User: The target is the retrovirus-related Pol polyprotein from transposon RE1 of Vitis, possibly a single domain of it.

Target sequence: MMQLRLDFQTTKKGSLSMMDYILKLKTLVDNLAAIGEPVTNRDHILQLLGGLGADYNSMVASLTTREDEVSLHSVHTILLTHEQCLSLQNSAAEDHIIFANLTGTSYHLNNKR

Starting minibinder: PPPPRGTRAGRAARRAEKALLRFQLRVLARIFREEREKRARAGRPLTPSELELMAERLEDLRRRIAA

Computed backbone of the complex, before any changes:
Amino acid sequence: MMQLRLDFQTTKKGSLSMMDYILKLKTLVDNLAAIGEPVTNRDHILQLLGGLGADYNSMVASLTTREDEVSLHSVHTILLTHEQCLSLQNSAAEDHIIFANLTGTSYHLNNKR
Amino acid sequence: PPPPRGTRAGRAARRAEKALLRFQLRVLARIFREEREKRARAGRPLTPSELELMAERLEDLRRRIAA
């Protein structure tokens, strides 16, 4: 019980792909829930962001300084699509959509999980 | 707060939201398919828990697009 919680709290992305990191944390949270120690979405998000390396500092700062709650679904989507969003920033046809995703459709994120 | 739905600003905001959701759905579906193929090649197929997470993310986007 205490060991699983410690494993969850110390997991970092390190050399894992973003996808593998997200899936590893999902497994730890599921294992904790199975033994009656569920992790809140808030704590799940905090650990997910806290385990990212320095390359993600500005994205993490943006997500953590928002006044509204960001859902776990949205955090996963933003993190996984990060490279795709950057490669598309030179596309004039989609620039405002990409920037809206990164800079704040917080309203809808606030109203969804 | 969002502009009221019946206004020009509200209709534009709703269109932009759905366009973003469709972009996200397309990108995530590609990423999940690529991960599934990678895992199969490595002999480490996705577990039921991993498949469930992927399915939940796509379904959430589909539901929000349909709303």

Model: All structures and outcomes here come from computational prediction, with no assay behind them.

User: What does Asp60→Arg do to the binder?

Model: The modelled interface deteriorates sharply. Asp60, in the binder's second helix, rests against the target's His73. With the longer, oppositely charged arginine, no reliable binding arrangement emerges, so the cause is unclear.

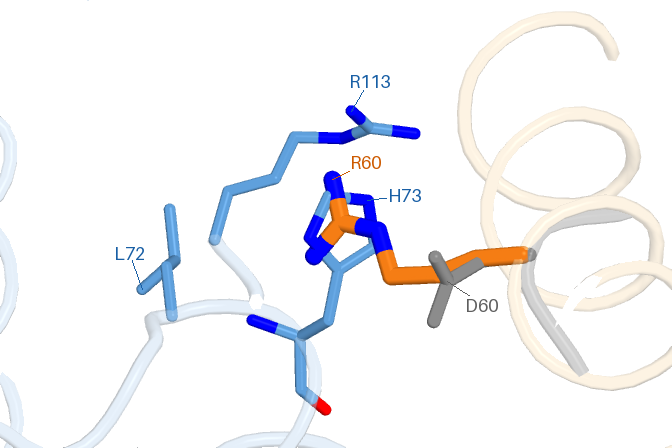
Asp60→Arg near Leu72, His73 and Arg113, with the old side chain gray, the new one orange and target residues blue. In every panel, a dashed line is a polar contact in that particular model; only those that persist from model to model count as bonds in the text.

User: And Lys38→Glu, in the first helix?

Model: Predicted binding is greatly reduced. Lys38 forms a salt bridge with the target's Asp20. Glutamate would turn that attraction into repulsion, which may be why the binder finds no convincing placement.

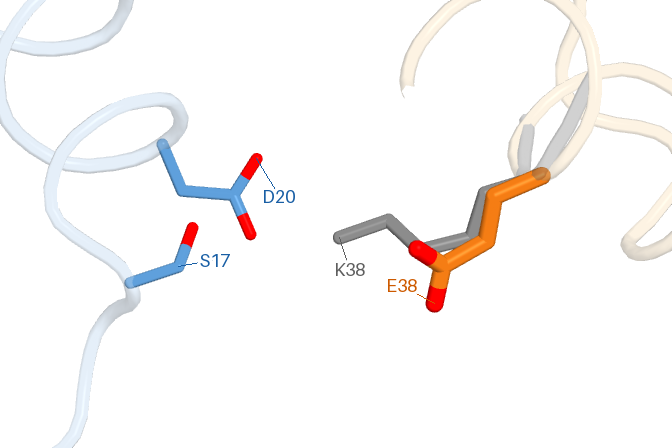
Lys38→Glu beside the target's Ser17 and Asp20.

User: What about Arg44→Asn/Leu53→Trp/Asp60→Arg?

Model: This variant outperforms the start in silico and becomes the working design. Leu53 touches the target's Leu23 and Lys26, while the broader tryptophan also reaches Met19, Ile22 and His76. Arg60 hydrogen-bonds to the target's His73, and loop position 44 makes no stable contact either way. The binder shifts, losing some contacts, including Ser49's bond to the target's Asp30. Tryptophan is a plausible contributor, but the gain belongs to the combination.

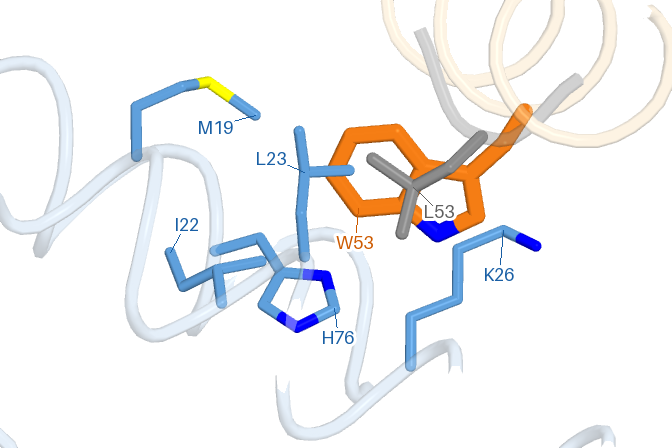
Leu53→Trp among the target's Met19, Ile22, Leu23, Lys26 and His76.

User: From there, how does Arg60→Lys fare?

Model: Predicted binding is essentially unchanged. Lysine still lies against the target's His73 but lacks arginine's hydrogen bond, suggesting that the bond adds little. The working design keeps Arg60.

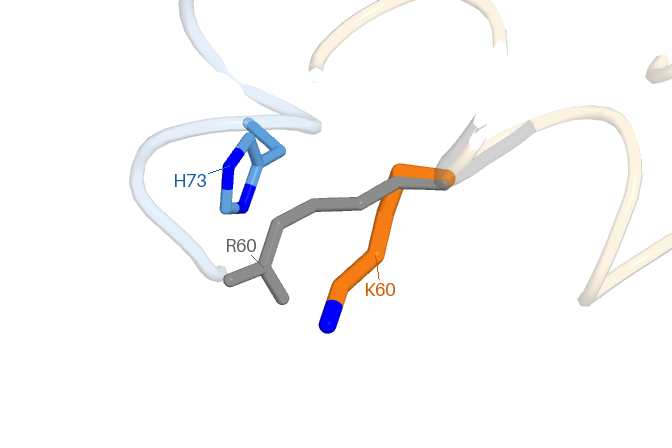
Arg60→Lys next to the target's His73.

User: What happens with Trp53→Ser?

Model: It scores far below the working design. Tryptophan spans the target's Met19, Ile22, Leu23, Lys26 and His76, and with small, polar serine the complex is no longer reliably modelled. This patch appears to need a sizeable hydrophobic side chain.

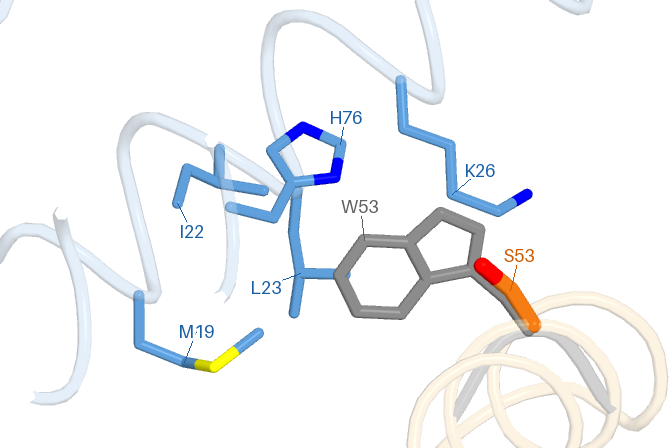
Trp53→Ser facing the target's Met19, Ile22, Leu23, Lys26 and His76.

User: And Glu35→Lys, in the first helix?

Model: It scores about level, so Glu35 stays. Glutamate touches the target's Met19 and Leu23 and sits near the like-charged Asp20. Lysine keeps the Met19 contact and forms a salt bridge with Asp20, but the Leu23 contact and the binder's Lys38 bridge disappear. The gains and losses may simply cancel.

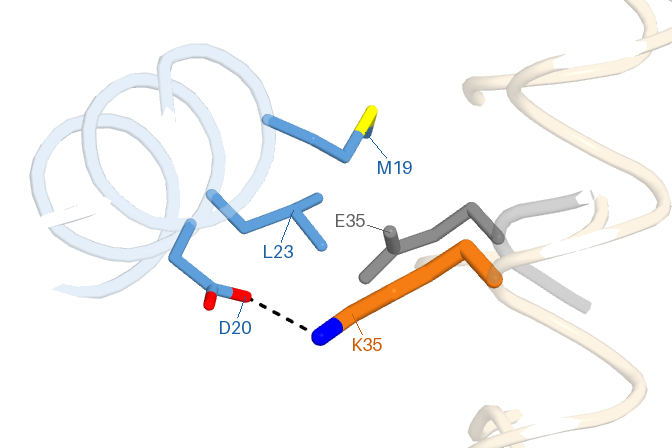
Glu35→Lys near the target's Met19, Asp20 and Leu23.

User: What comes of Phe32→Trp/Arg57→Trp/Arg64→Gln?

Model: The modelled interface deteriorates badly. Position 32 keeps the target's Met19 but loses Leu80. Trp57 trades arginine's hydrogen bonds to the target's His73 and His76 for one to Thr77, and lies against His76, Thr77 and Leu80. Gln64 gives up a faint contact with the target's Ser74. The added bulk may be what shifts the binder, though no single replacement can be blamed.

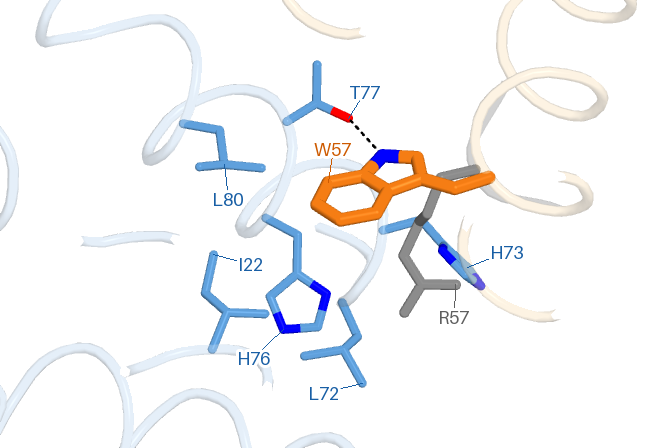
Arg57→Trp near the target's His73, His76, Thr77 and Leu80.

User: What about Phe32→Tyr alone?

Model: It underperforms in silico. Phenylalanine touches the target's Met19 and Leu80, whereas tyrosine retains only Met19. The binder moves, and its Arg57 and Arg60 lose hydrogen bonds to the target's His76 and His73, respectively. Tryptophan also loses Leu80, so this greasy spot seems to suit a compact, nonpolar ring.

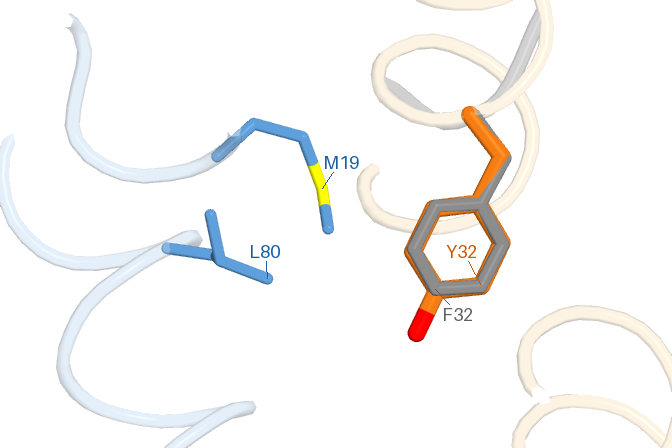
Phe32→Tyr beside the target's Met19 and Leu80.

User: How does Glu50→Lys do, in the second helix?

Model: It is expected to hurt severely, with no dependable complex predicted. Glu50 only grazes the target's Leu23, Lys26 and Thr27, so lost contacts explain little. A positive charge near Lys26 may be unwelcome.

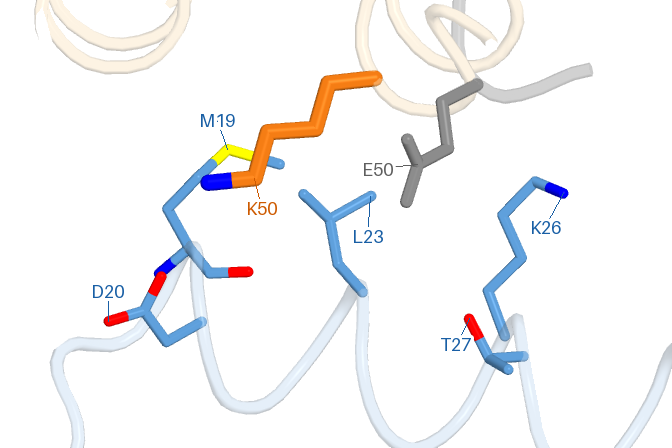
Glu50→Lys near the target's Leu23, Lys26 and Thr27.

User: And Arg57→His?

Model: The modelled interface improves, and His57 enters the working design. Arginine hydrogen-bonds to the target's His73 and His76. Histidine nestles against both, with a backbone hydrogen bond to His73 and a new bond to Thr77. As the binder shifts, its Leu28 gains the target's Thr77 and Thr81, though some other contacts go. A small polar ring seems to fit these histidines better than a long, charged chain.

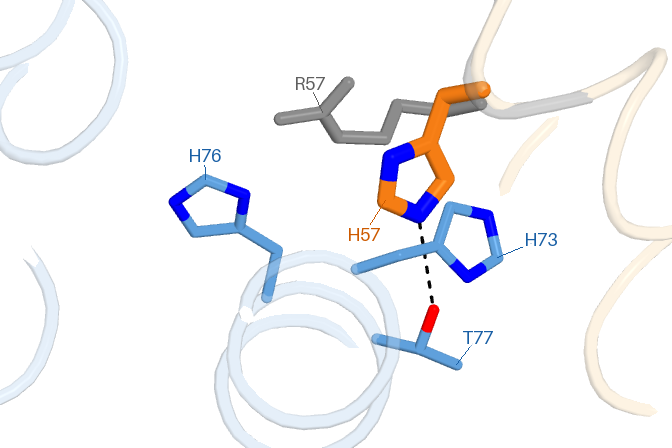
Arg57→His among the target's His73, His76 and Thr77.

User: What does Glu50→Phe do?

Model: Predicted binding is drastically reduced. Glu50 now touches the target's Leu23, which might seem a good partner for phenylalanine, yet no credible arrangement results. Together with the lysine outcome, this suggests a site that accepts neither a bulky ring nor positive charge.

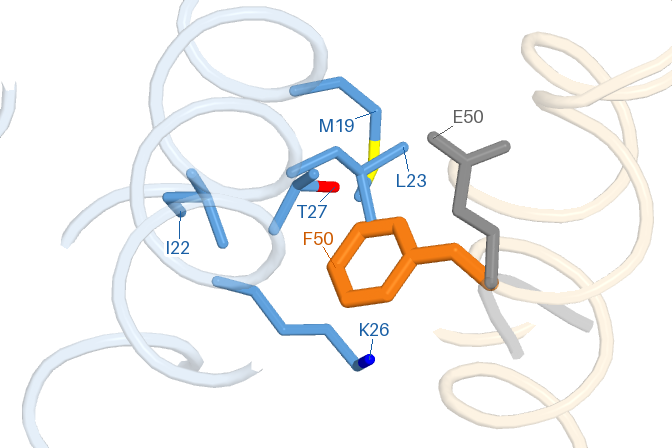
Glu50→Phe near the target's Ile22, Leu23, Lys26 and Thr27.

User: How about Arg39→Trp, in the first helix?

Model: The variant scores far below the working design, and its placement is uncertain. Arg39 only brushes the target's Asp20 and Leu23, so the contacts don't account for a loss this large. Removing positive charge near Asp20, or adding bulk, could matter.

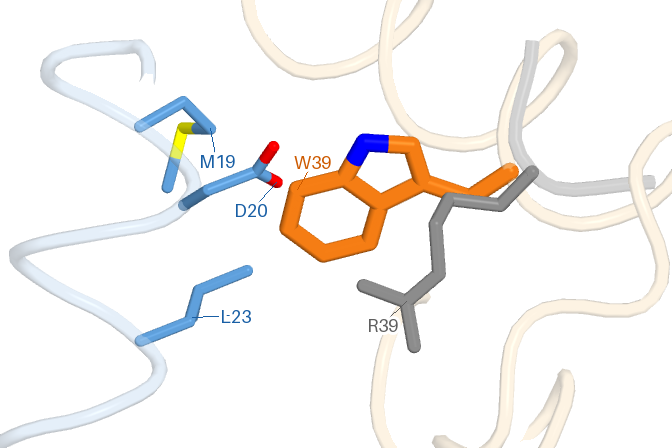
Arg39→Trp near the target's Met19, Asp20 and Leu23.

User: What happens with Arg5→Glu/Leu46→Tyr/His57→Tyr?

Model: It underperforms heavily in silico. Loop position 5 has no lasting target contact before or after. Leu46, also in a loop, skims the target's Leu23, while tyrosine settles against it and hydrogen-bonds to Asp20. Tyr57 still engages the target's His73, His76 and Thr77. The binder shifts, its Arg39 takes over Lys38's salt bridge, and its Ser49 loses a bond to the target's Lys26. This variant cannot separate the replacements' effects.

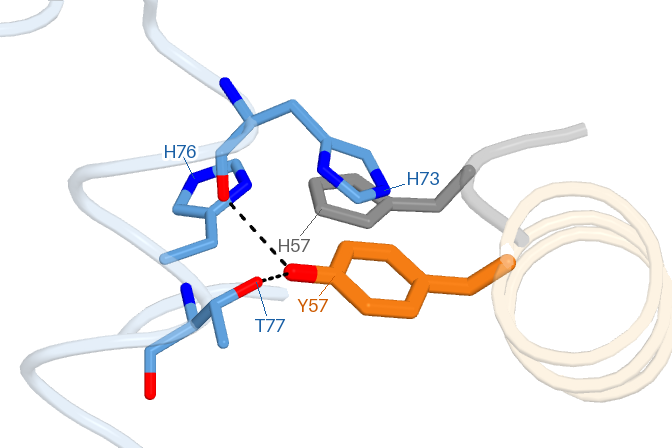
His57→Tyr facing the target's His73, His76 and Thr77.

User: And Leu28→Gln, in the first helix?

Model: Predicted binding is reduced. Leucine lies across the target's Thr77, Leu80 and Thr81. Glutamine still touches Thr77 and Leu80 and hydrogen-bonds to Thr81 and the Thr77 backbone, with the binder shifting. Those bonds probably don't repay the cost of burying a polar amide.

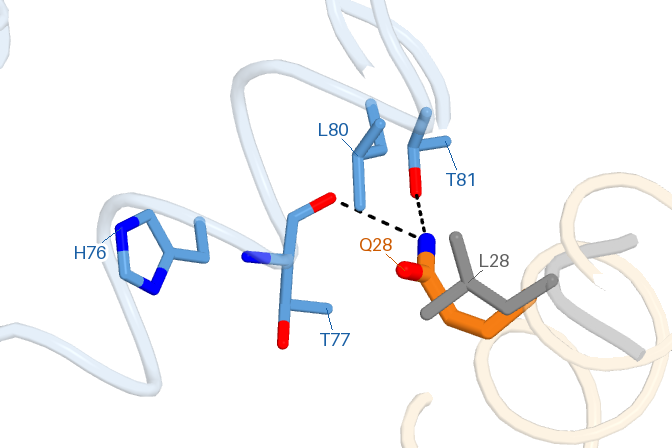
Leu28→Gln near the target's Thr77, Leu80 and Thr81.

User: What does His57→Tyr do by itself?

Model: The modelled interface deteriorates steeply, so this replacement alone could account for the result of the earlier combination containing it. Tyrosine keeps histidine's partners on the target, His73, His76 and Thr77, but the binder moves and its Met54 leaves the target's Met19. The contacts explain little, though the larger ring may disturb how the helix sits.

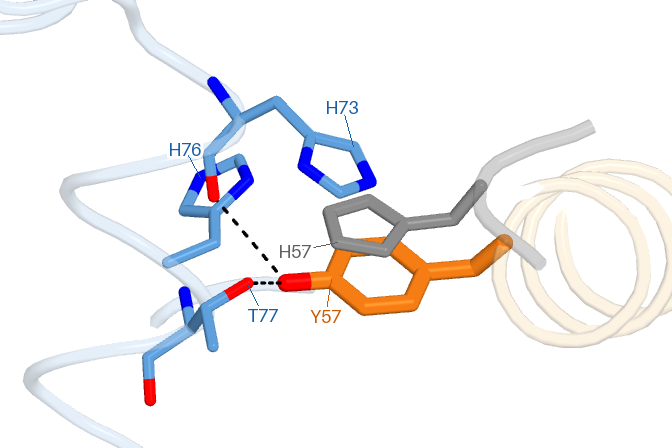
His57→Tyr with the target's His73, His76 and Thr77.

User: How does Glu35→Tyr fare?

Model: It is expected to help, and Tyr35 joins the working design. Glutamate touches the target's Met19 and puts negative charge beside Asp20. Tyrosine covers Met19, Asp20 and Leu23 and hydrogen-bonds to Asp20. The binder's Ile31 gains contact with Met19, while its Trp53 and Met54 lose theirs. Since lysine also removes the repulsion without a net benefit, the ring's coverage and hydrogen bond probably matter.

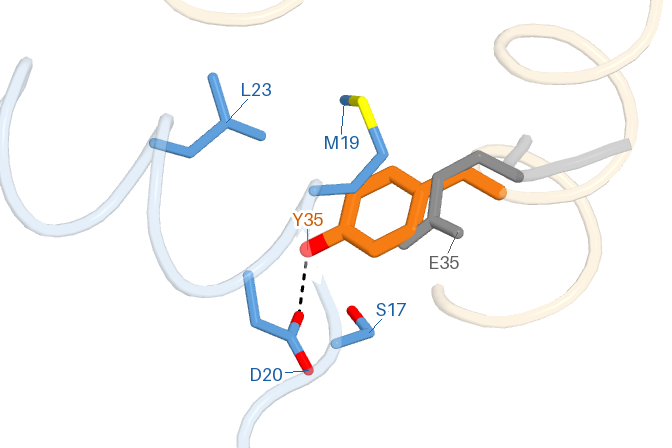
Glu35→Tyr beside the target's Met19, Asp20 and Leu23.

User: And Phe23→Ala/Leu28→Val/Glu50→Gln?

Model: Predicted binding is about the same, and the working design stands. Binder position 23 has no consistent contact with either side chain. Valine keeps the target's Leu80 but loses Thr77 and Thr81, while the binder shifts and its Ile31 reaches Leu80, perhaps compensating. Gln50 touches the target's Leu23 as glutamate does, hinting that negative charge is dispensable there.

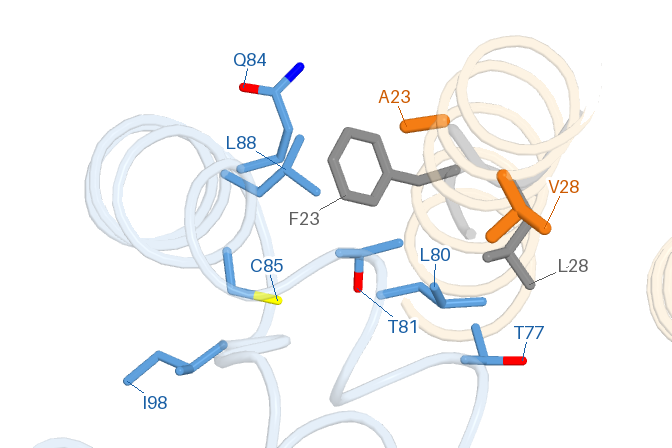
Leu28→Val and Phe23→Ala near the target's Thr77, Leu80, Thr81, Gln84 and Leu88.

User: Which design comes out best overall?

Model: The one carrying Glu35→Tyr/Arg44→Asn/Leu53→Trp/Arg57→His/Asp60→Arg scores far above the start, with a confidently predicted interface.

Its sequence: PPPPRGTRAGRAARRAEKALLRFQLRVLARIFREYREKRARAGNPLTPSELEWMAEHLERLRRRIAA

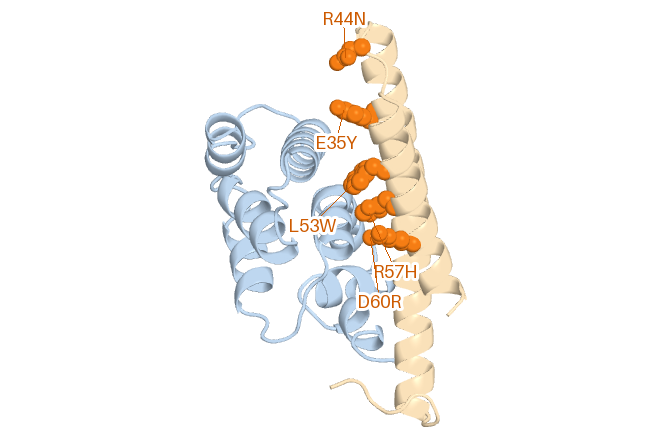
The final complex, with the target pale blue, the binder pale orange and the side chains that differ from the start as orange spheres.

User: What does this target want from a binder?

Model: The predictions favor two helices covering the target's Met19 to Lys26 and His73 to Thr81 stretches. In the binder's second helix, they favor a large hydrophobic side chain at 53, with tryptophan against the target's Ile22, Leu23, Lys26 and His76, and a compact histidine at 57 against His73, His76 and Thr77. Binder position 50 suits glutamate or possibly glutamine. With Trp53 present, arginine and lysine serve about equally at 60, although arginine alone fares poorly in the starting design.

In the first helix, they favor an aliphatic residue at 28 and phenylalanine at 32, both reaching the target's Leu80, and tyrosine at 35 to cover Met19 and Leu23 while hydrogen-bonding to Asp20. Lys38 and Arg39 appear worth keeping near that aspartate.

On the binder, the predictions argue against glutamine at 28, larger rings at 32 or 57, glutamate at 38, tryptophan at 39, lysine or phenylalanine at 50, and serine at 53. Extra hydrogen bonds or bulk seem to pay only when the side chain fits its site.